Mutating a nanobody against a Bacillus RNase H family protein

The starting design is a 115-residue nanobody that sits against a largely helical surface of a Bacillus RNase H family protein. Every structure here is modelled, so read each binding effect as a prediction rather than a measurement.

Target sequence: MSSTLIQNKKQQIPSPSQNIKEQQTKLHSSGVSQKSIIEVYIDESYNMKRKIAGYGLVMIVQNQAYLKDFSAYPYSDVTATHNVGAELMGARRAVELALANGWKHMILYYDYTGIENFATKSWRAKNPQTQEYQDFMQKYMRNINIQFIKVKAHSGNEFNDLADRLAKYATNL

Starting nanobody: QVQLVESGGALVQPGGSLRLSCAASGFPLDGVVMRWYRQAPGKEREWVAGMTKRSSYTSYEDSVKGRFTISRDDARNTVYLQMNSLKPEDTAVYYCNVLDEDDYWGQGTQVTVSS

Computed backbone of the complex, before any changes:
């Protein structure tokens, strides 16, 4: 299963992939096809002391958690997008995982409105990070159909809560 | 210019093994999603295996799990598909696919498993 890379702090933050690999082995199910509808919940976390941003991701097939993923990376207080950048990275990762699995249909549950609006070009991307996200999504959404569903605050959804916990775990490694 | 060149396809007996190669030029492979597809005569091209950036995740179509392995060699900028325990139903043209900024395909390499 997926591992976590800390892009600016190479080899400084160890990956927790061993626990995730065990969990992922339990979550793999046979019979999942390219026609399956895949549901993904993403959430983000920031550790302001350590200046580490991260995302958590839970992928569900047939109402069961199929895959858990997370990543963390250092950020700068001077970047304009640190408050939303991790969720954008989580959305990109969801698409990357779906493409690697040959899946063609995804429901993406998100919190930050830019996840959908940059992807659909309803919002103009003005900085490099959002421009990279918009370009990525515009290209790869030709290969995968994505339904965007904004998560309501305090919904109590267990998969969203799990994505939140994964993000927090990633930023405290 | 981005190019993908598959090689390693051959005629093999059932139960045999092959390793397919996909050599990439014009971009580094460590930043892209790599996939293998195959197309049998008279059928649509179907997904076989995929690998995310930096090989952090691999996945396989059910009928090839445990027999096929996708891997990469960054020094040679090449992706591999190791195919073991080959069956006649694995007979197909195999295509390498890269997704990054654009959707790139190689020309394909023929694998024939004949008893």
């Amino acid at each position: 299963m997926s591992s976590t890379l800390i892009q600016n702090k190479k080899q400084q933050i160890p990956s927790p992939s061993q626990n995730i690999k065990e969990q992922q082995t339990k979550l793999h199910s046979s019979g999942v096809s390219q026609k399956s509808i895949i549901e993904v919940y993403i959430d983000e976390s920031y550790n302001m002391k350590r200046k580490i941003a991260g995302y958590g991701l839970v992928m569900i097939v047939q109402n069961q958690a199929y895959l858990k993923d997370f990543s963390a990376y250092p950020y700068s207080d001077v970047t304009a997008t640190h408050n939303v950048g991790a969720e954008l990275m989580g959305a990109r990762r969801a698409v990357e995982l779906a493409l690697a699995n040959g899946w063609k249909h995804m429901i993406l549950y998100y919190d930050y409105t830019g996840i959908e609006n940059f992807a659909t070009k309803s919002w103009r991307a003005k900085n490099p990070q959002t421009q990279e996200y918009q370009d990525f999504m515009q290209k790869y959404m030709r290969n995968i159909n994505i339904q965007f569903i904004k998560v309501k605050a305090h919904s109590g959804n267990e998969f969203n809560d799990l994505a939140d916990r994964l993000a927090k775990y990633a930023t405290n490694l | 210019q981005v190019q993908l060149v598959e090689s390693g396809g051959a005629l093999v007996q059932p139960g045999g093994s092959l390793r397919l190669s996909c050599a990439a030029s014009g971009f580094p492979l460590d930043g892209v999603v790599m996939r293998w597809y195959r197309q049998a005569p008279g059928k649509e091209r179907e997904w076989v295996a995929g690998m995310t950036k930096r090989s952090s995740y691999t996945s396989y179509e059910d009928s090839v799990k445990g027999r096929f392995t996708i891997s990469r060699d960054d020094a040679r900028n090449t992706v591999y598909l190791q195919m073991n325990s080959l069956k006649p139903e694995d007979t197909a043209v195999y295509y390498c696919n890269v997704l990054d900024e654009d959707d790139y395909w190689g020309q394909g390499t023929q694998v024939t498993v004949s008893s």

Numbering is sequential along each chain, not by an antibody scheme, and residues are the nanobody's unless marked as the target's. In CDR1, V33 rests on target E96, L99 and A100. Framework W47 and Y57 in CDR2 both meet target A100 and N101, while CDR3 reaches target Y140. Each trial mutates the working design, the best so far, and is compared with it.

Trial 1 changes Y to I at position 57, S to E at 59 and L to P at 99. Y57 lies against target L67, L97, A100 and N101, and like S59 it hydrogen-bonds to that asparagine. The nanobody's L99 touches target L99, Y140 and N143. The change is predicted to hurt binding badly. No reliable bound arrangement emerges, so the three effects cannot be separated, and the mutations are dropped.

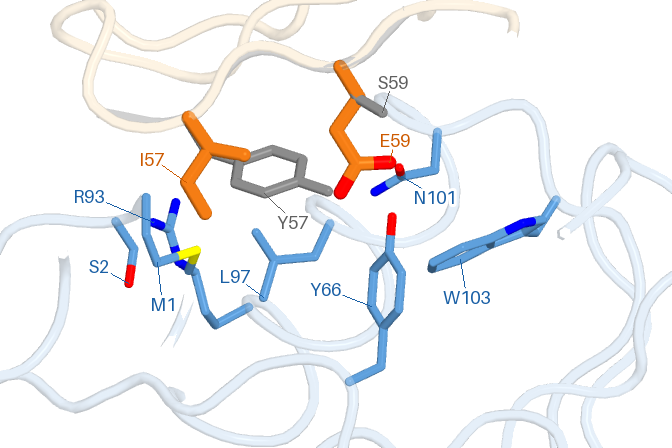
Y to I at 57 and S to E at 59, overlaid on the earlier pose near target L97 and N101, with old side chains gray, new ones orange and target residues blue. Each close-up shows one of several predicted models, with close polar atoms joined by dashes; the text follows the consensus of the predictions, so the two can differ.

Trial 2 changes S to T at position 56 and L to N at 99. S56 hydrogen-bonds to target R93, and the leucine leans on target L99 and Y140. Set against the working design, the variant is far inferior in computed binding. Its placement is uncertain, but a polar amide may suit that hydrophobic patch poorly.

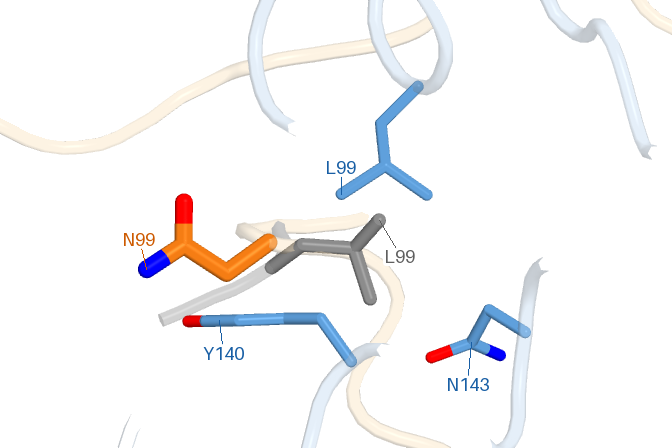
L to N at 99, overlaid on the earlier pose beside target L99, Y140 and N143.

Trial 3 changes R to K at position 35 and Y to F at 57. R35 hydrogen-bonds to the backbone of target L99, and Y57 to target N101. Predicted affinity decreases sharply, with no dependable pose. Lysine's shorter reach or the missing hydroxyl could be responsible.

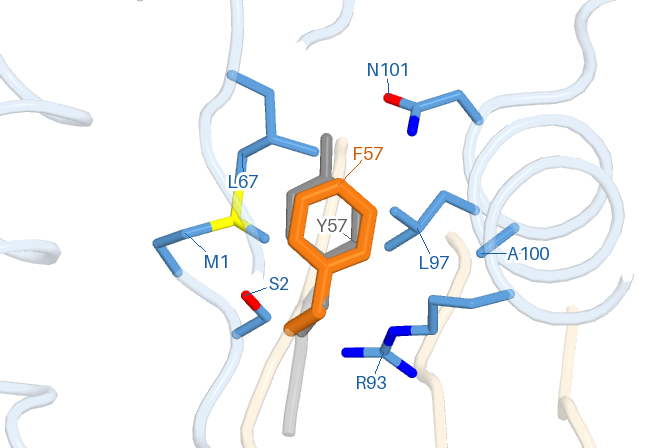
Y to F at 57, overlaid on the earlier pose near target L67, L97 and N101.

Trial 4 changes V to I at position 32, where valine makes no lasting contact. As far as modelled binding goes, this is beneficial, and I32 enters the working design. It rests against target F136 and Y140, suggesting that one extra carbon is enough to reach their rings. Elsewhere, R54 gains a salt bridge to target E96 and a backbone hydrogen bond to target R93, while the nanobody's L99 loses its backbone bond to target Y140.

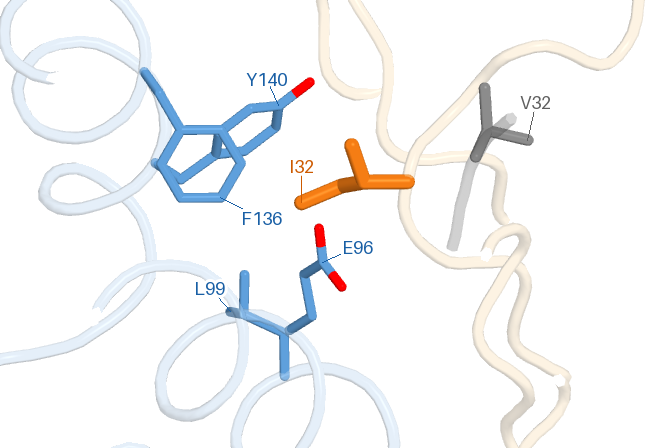
V to I at 32, with target E96, L99, F136 and Y140.

Trial 5 changes I to F at position 32 and R to K at 54, residues that touch the target's aromatic pair and its E96, respectively. Following these mutations, the complex shows severely impaired predicted binding and no clear arrangement. Phenylalanine may be too bulky, or lysine may not reproduce arginine's salt bridge.

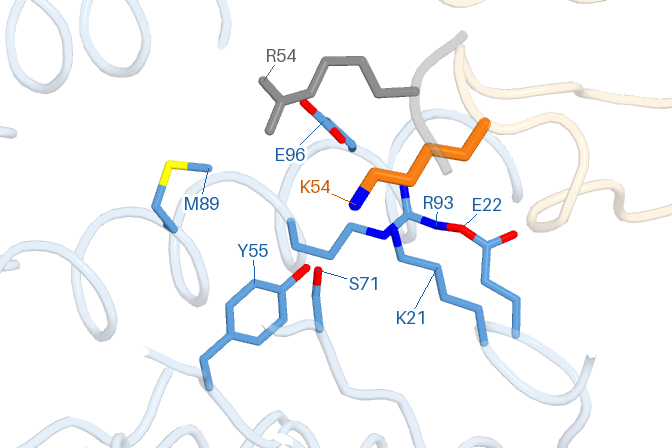
R to K at 54, overlaid on the earlier pose near target R93 and E96.

Trial 6 changes S to R at position 59, where serine hydrogen-bonds to target N101. This single change is predicted to hurt binding greatly. The variant cannot be placed reliably, but a long, charged side chain plausibly fails to fit where a small hydroxyl does.

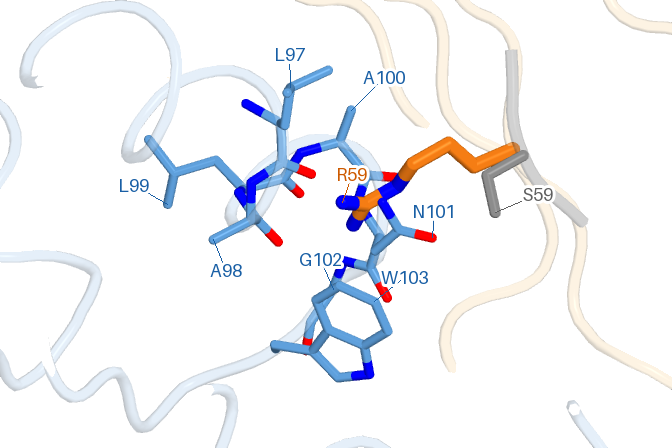
S to R at 59, overlaid on the earlier pose near target A100, N101 and W103.

Trial 7 changes S to H at position 55, S to T at 56 and L to S at 99. S55 grazes target E22 and R93, S56 now has no stable partner, and the leucine meets target L99, Y140 and N143. Compared with the working design, modelled binding is much inferior, and the pose is unresolved. Lost hydrophobic contact at 99 is one possible cause.

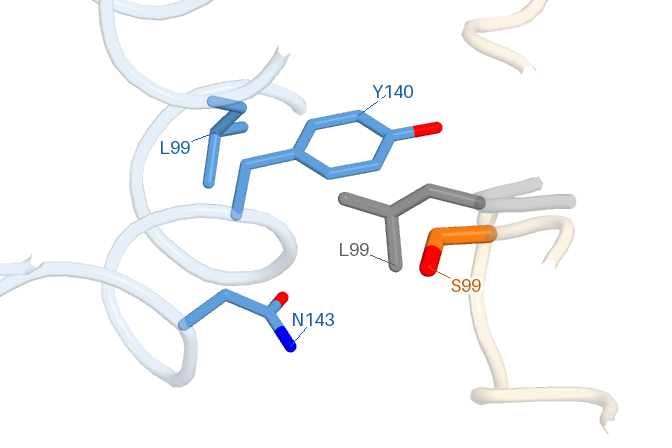
L to S at 99, overlaid on the earlier pose beside target L99, Y140 and N143.

Trial 8 changes G to S at position 50 and D to S at 100. G50 just brushes target A100, and D100 makes a backbone hydrogen bond to target Y140. Expected affinity falls steeply. There are no trustworthy new contacts to explain why.

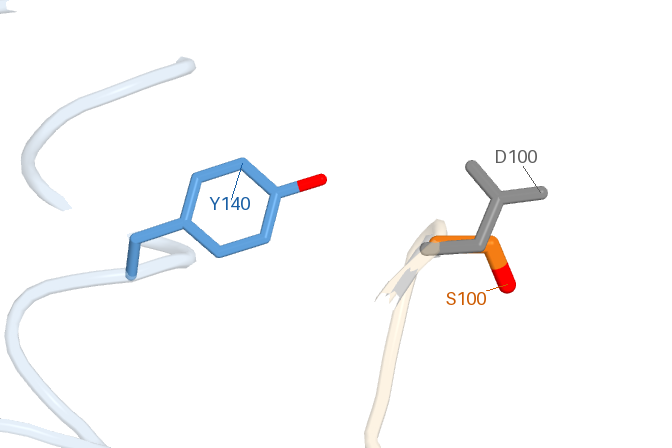
D to S at 100, overlaid on the earlier pose beside target Y140.

Trial 9 changes T to A at position 52 and D to E at 100. T52 hydrogen-bonds to target R93 and touches target E96, while D100 bonds to target Y140. For predicted binding, the pair is strongly detrimental. No convincing complex forms in the model, though alanine would presumably give up threonine's contacts.

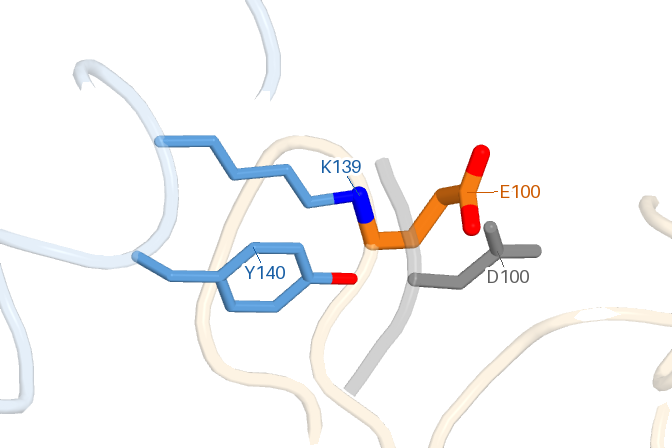
D to E at 100, with target K139 and Y140.

Trial 10 changes R to Y at position 35, S to N at 55 and Y to R at 57. R35 bonds to the target backbone, S55 makes only glancing contact, and Y57 covers target L67 and L97. Following these mutations, computed binding is greatly impaired and the placement is doubtful. A charge beside two leucines could be costly, as could losing the R35 bond.

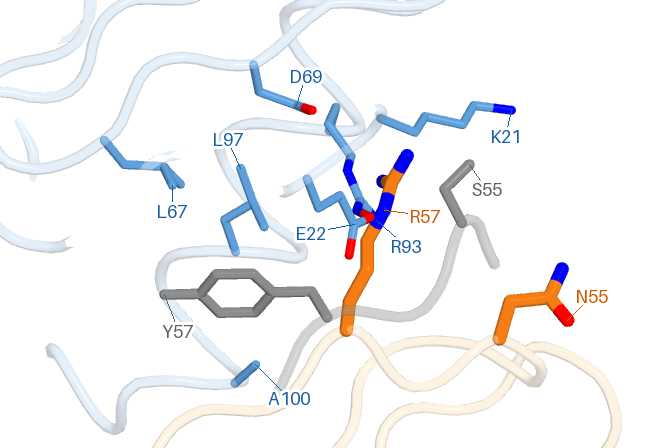
Y to R at 57 and S to N at 55, overlaid on the earlier pose near target L67, R93 and L97.

Trial 11 changes S to Y at position 56 and Y to R at 57. Of the two old residues, only Y57 steadily touches the target, around its L97 and N101. The change is expected to hurt binding heavily, and no firm pose results. Arginine may be a poor substitute for the ring, although neither trial tests it alone.

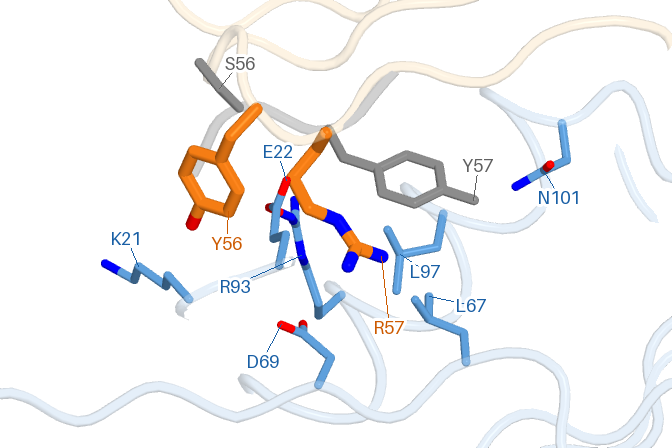
Y to R at 57 and S to Y at 56, overlaid on the earlier pose near target L67, R93 and L97.

Trial 12 changes S to G at position 59, L to D at 99 and D to N at 100. S59 bonds to target N101, and the other two contact target Y140. Against the working design, predicted binding is far inferior, with no settled arrangement. Removing a hydroxyl and putting a carboxylate on a hydrophobic patch are both plausible penalties.

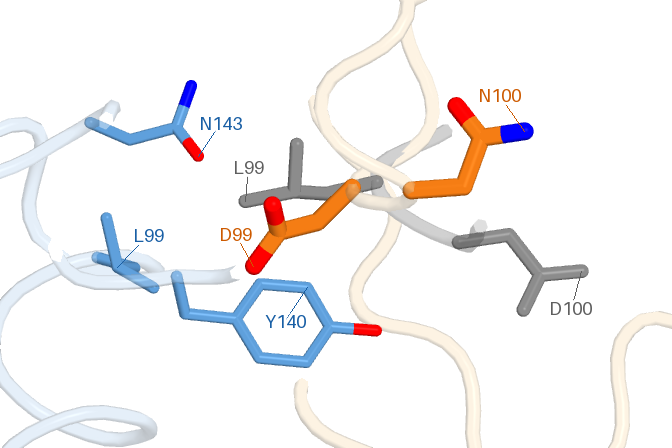
L to D at 99 and D to N at 100, overlaid on the earlier pose beside target L99, Y140 and N143.

Trial 13 changes S to D at position 55 and Y to W at 57. S55 skims target E22 and R93, while Y57 covers target L67, L97, A100 and N101. Predicted affinity increases, and both mutations join the working design. D55 forms a salt bridge with target R93, despite lying near the like-charged target E96. W57 covers the same patch as tyrosine and hydrogen-bonds to target Q23 instead of N101. V33 loses contact with target E96, and R54 its backbone bond to target R93. The charge pair, the broader ring or both may account for the gain.

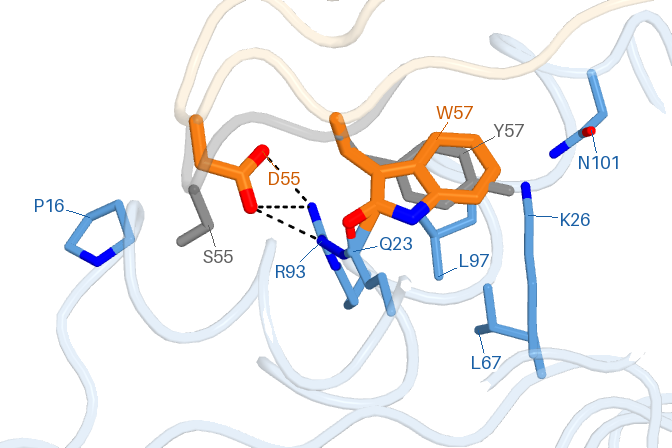
Y to W at 57 and S to D at 55, with target Q23, L67, R93, L97 and N101.

Trial 14 changes V to Y at position 33, W to L at 57 and S to Q at 59. V33 touches target L99 and A100, W57 spans the patch around target L97, and S59 bonds to target N101. In terms of modelled binding, the set is highly detrimental. Without a credible pose, crowding at 33 or 59 and loss of the ring remain guesses.

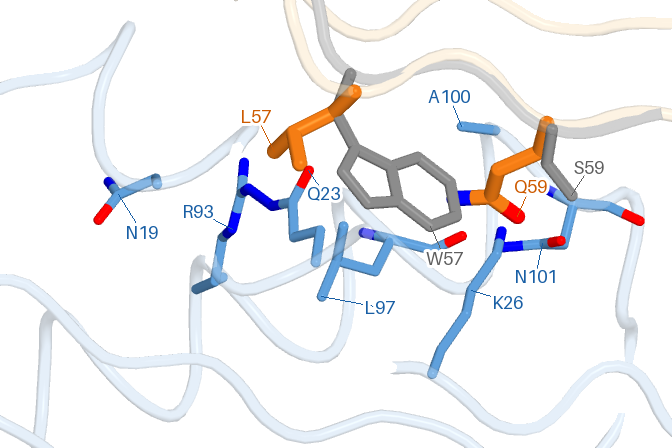
W to L at 57 and S to Q at 59, overlaid on the earlier pose near target Q23, L97 and N101.

Trial 15 changes G to A at position 31, T to I at 52 and L to I at 99. G31 has no regular partner, T52 touches target E96, and the leucine meets target L99, Y140 and N143. Following these mutations, the complex shows improved predicted binding, and all three are carried forward. I52 reaches target L97 and A100 as well as E96, I99 keeps target L99 and Y140, and A31 still has no steady contact. E101 and D102 gain salt bridges to target R142, with E101 giving up a backbone bond to it. Wider hydrophobic contact and these charge pairs are likely contributors, though no mutation is isolated.

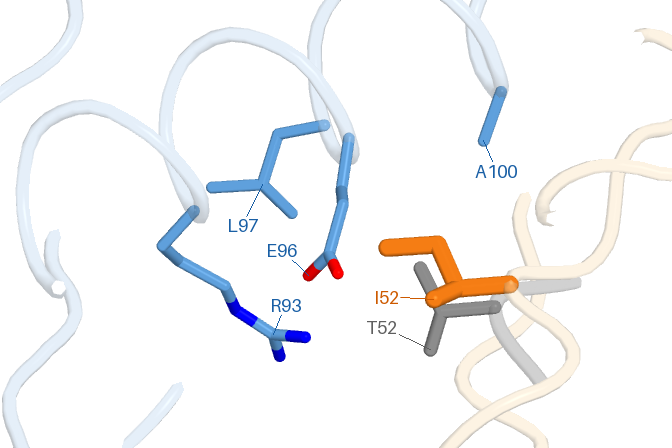
T to I at 52, with target R93, E96, L97 and A100.

Trial 16 changes I to W at position 32, S to K at 59 and D to G at 102. I32 touches target F136 and Y140, S59 now bonds to target K26 and N101, and D102 pairs with target R142. The change is predicted to hurt binding severely. W32 keeps target Y140 but not F136, K59 trades serine's hydrogen bonds for one to target Y66, and both bridges to target R142 disappear. A new bridge from D100 to target K139 apparently cannot compensate.

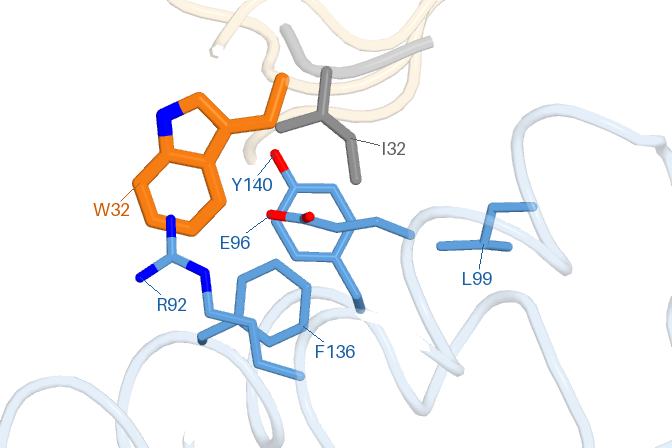
I to W at 32, with target L99, F136 and Y140.

Trial 17 changes D to N at position 55 and S to H at 59. D55 pairs with target R93, and S59 with target K26 and N101. Set beside the working design, the variant is far inferior in expected binding and has no assured placement. The lost charge or the bulkier ring may be the cause.

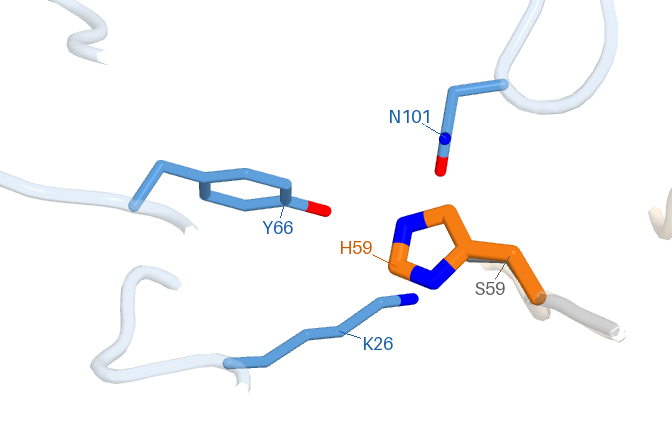
S to H at 59, overlaid on the earlier pose near target K26, Y66 and N101.

Trial 18 changes S to L at position 59 and I to T at 99. S59 bonds to target K26 and N101, while I99 rests on target L99 and Y140. Computed affinity decreases greatly. L59 touches target A100 without serine's hydrogen bonds, and T99 meets target Y140 and N143 but leaves target L99. These losses seem to outweigh new salt bridges from D100 and D103 to target K139 and K104, respectively.

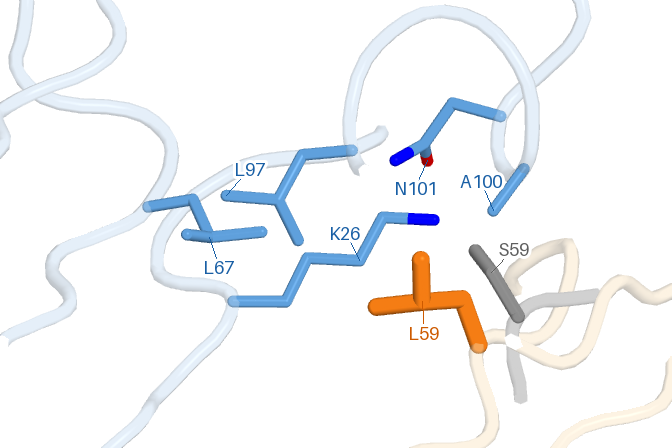
S to L at 59, with target K26, A100 and N101.

The best design overall comes from trial 15, and its predicted binding is far better than the starting design's. It carries G to A at 31, V to I at 32, T to I at 52, S to D at 55, Y to W at 57 and L to I at 99.

Final nanobody: QVQLVESGGALVQPGGSLRLSCAASGFPLDAIVMRWYRQAPGKEREWVAGMIKRDSWTSYEDSVKGRFTISRDDARNTVYLQMNSLKPEDTAVYYCNVIDEDDYWGQGTQVTVSS

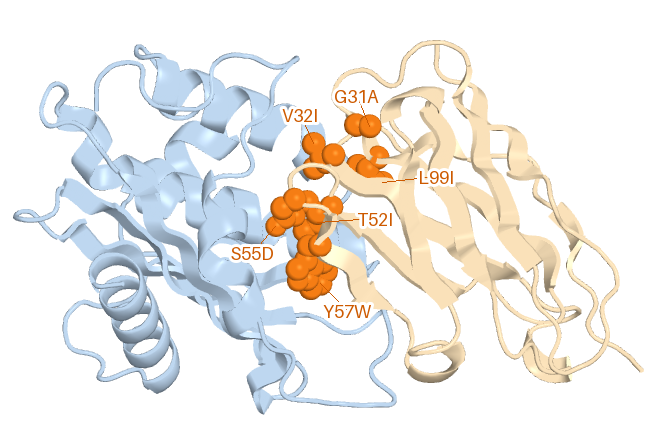
The whole final complex, with the target pale blue, the nanobody pale orange and side chains that differ from the start as orange spheres.

The predictions favor a binder that covers the target's stretch from E96 to N101 with mostly hydrophobic side chains: V33, W47, isoleucine at 52 and a broad aromatic ring at 57, with R35 bonding to the target backbone. Medium-sized aliphatic residues at 32 and 99 suit the patch around target Y140. Complementary charges surround this core, pairing R54 with target E96, D55 with target R93, E101 and D102 with target R142, D30 with target K139, and E44 with target K35.

They also favor keeping a small serine at 59, since every variant that replaces it fares much worse, although only arginine is tested alone. The other choices to avoid are inferred from combined mutations: aromatic bulk at 32, a non-aromatic residue at 57, polar residues or proline at 99, and replacing R35.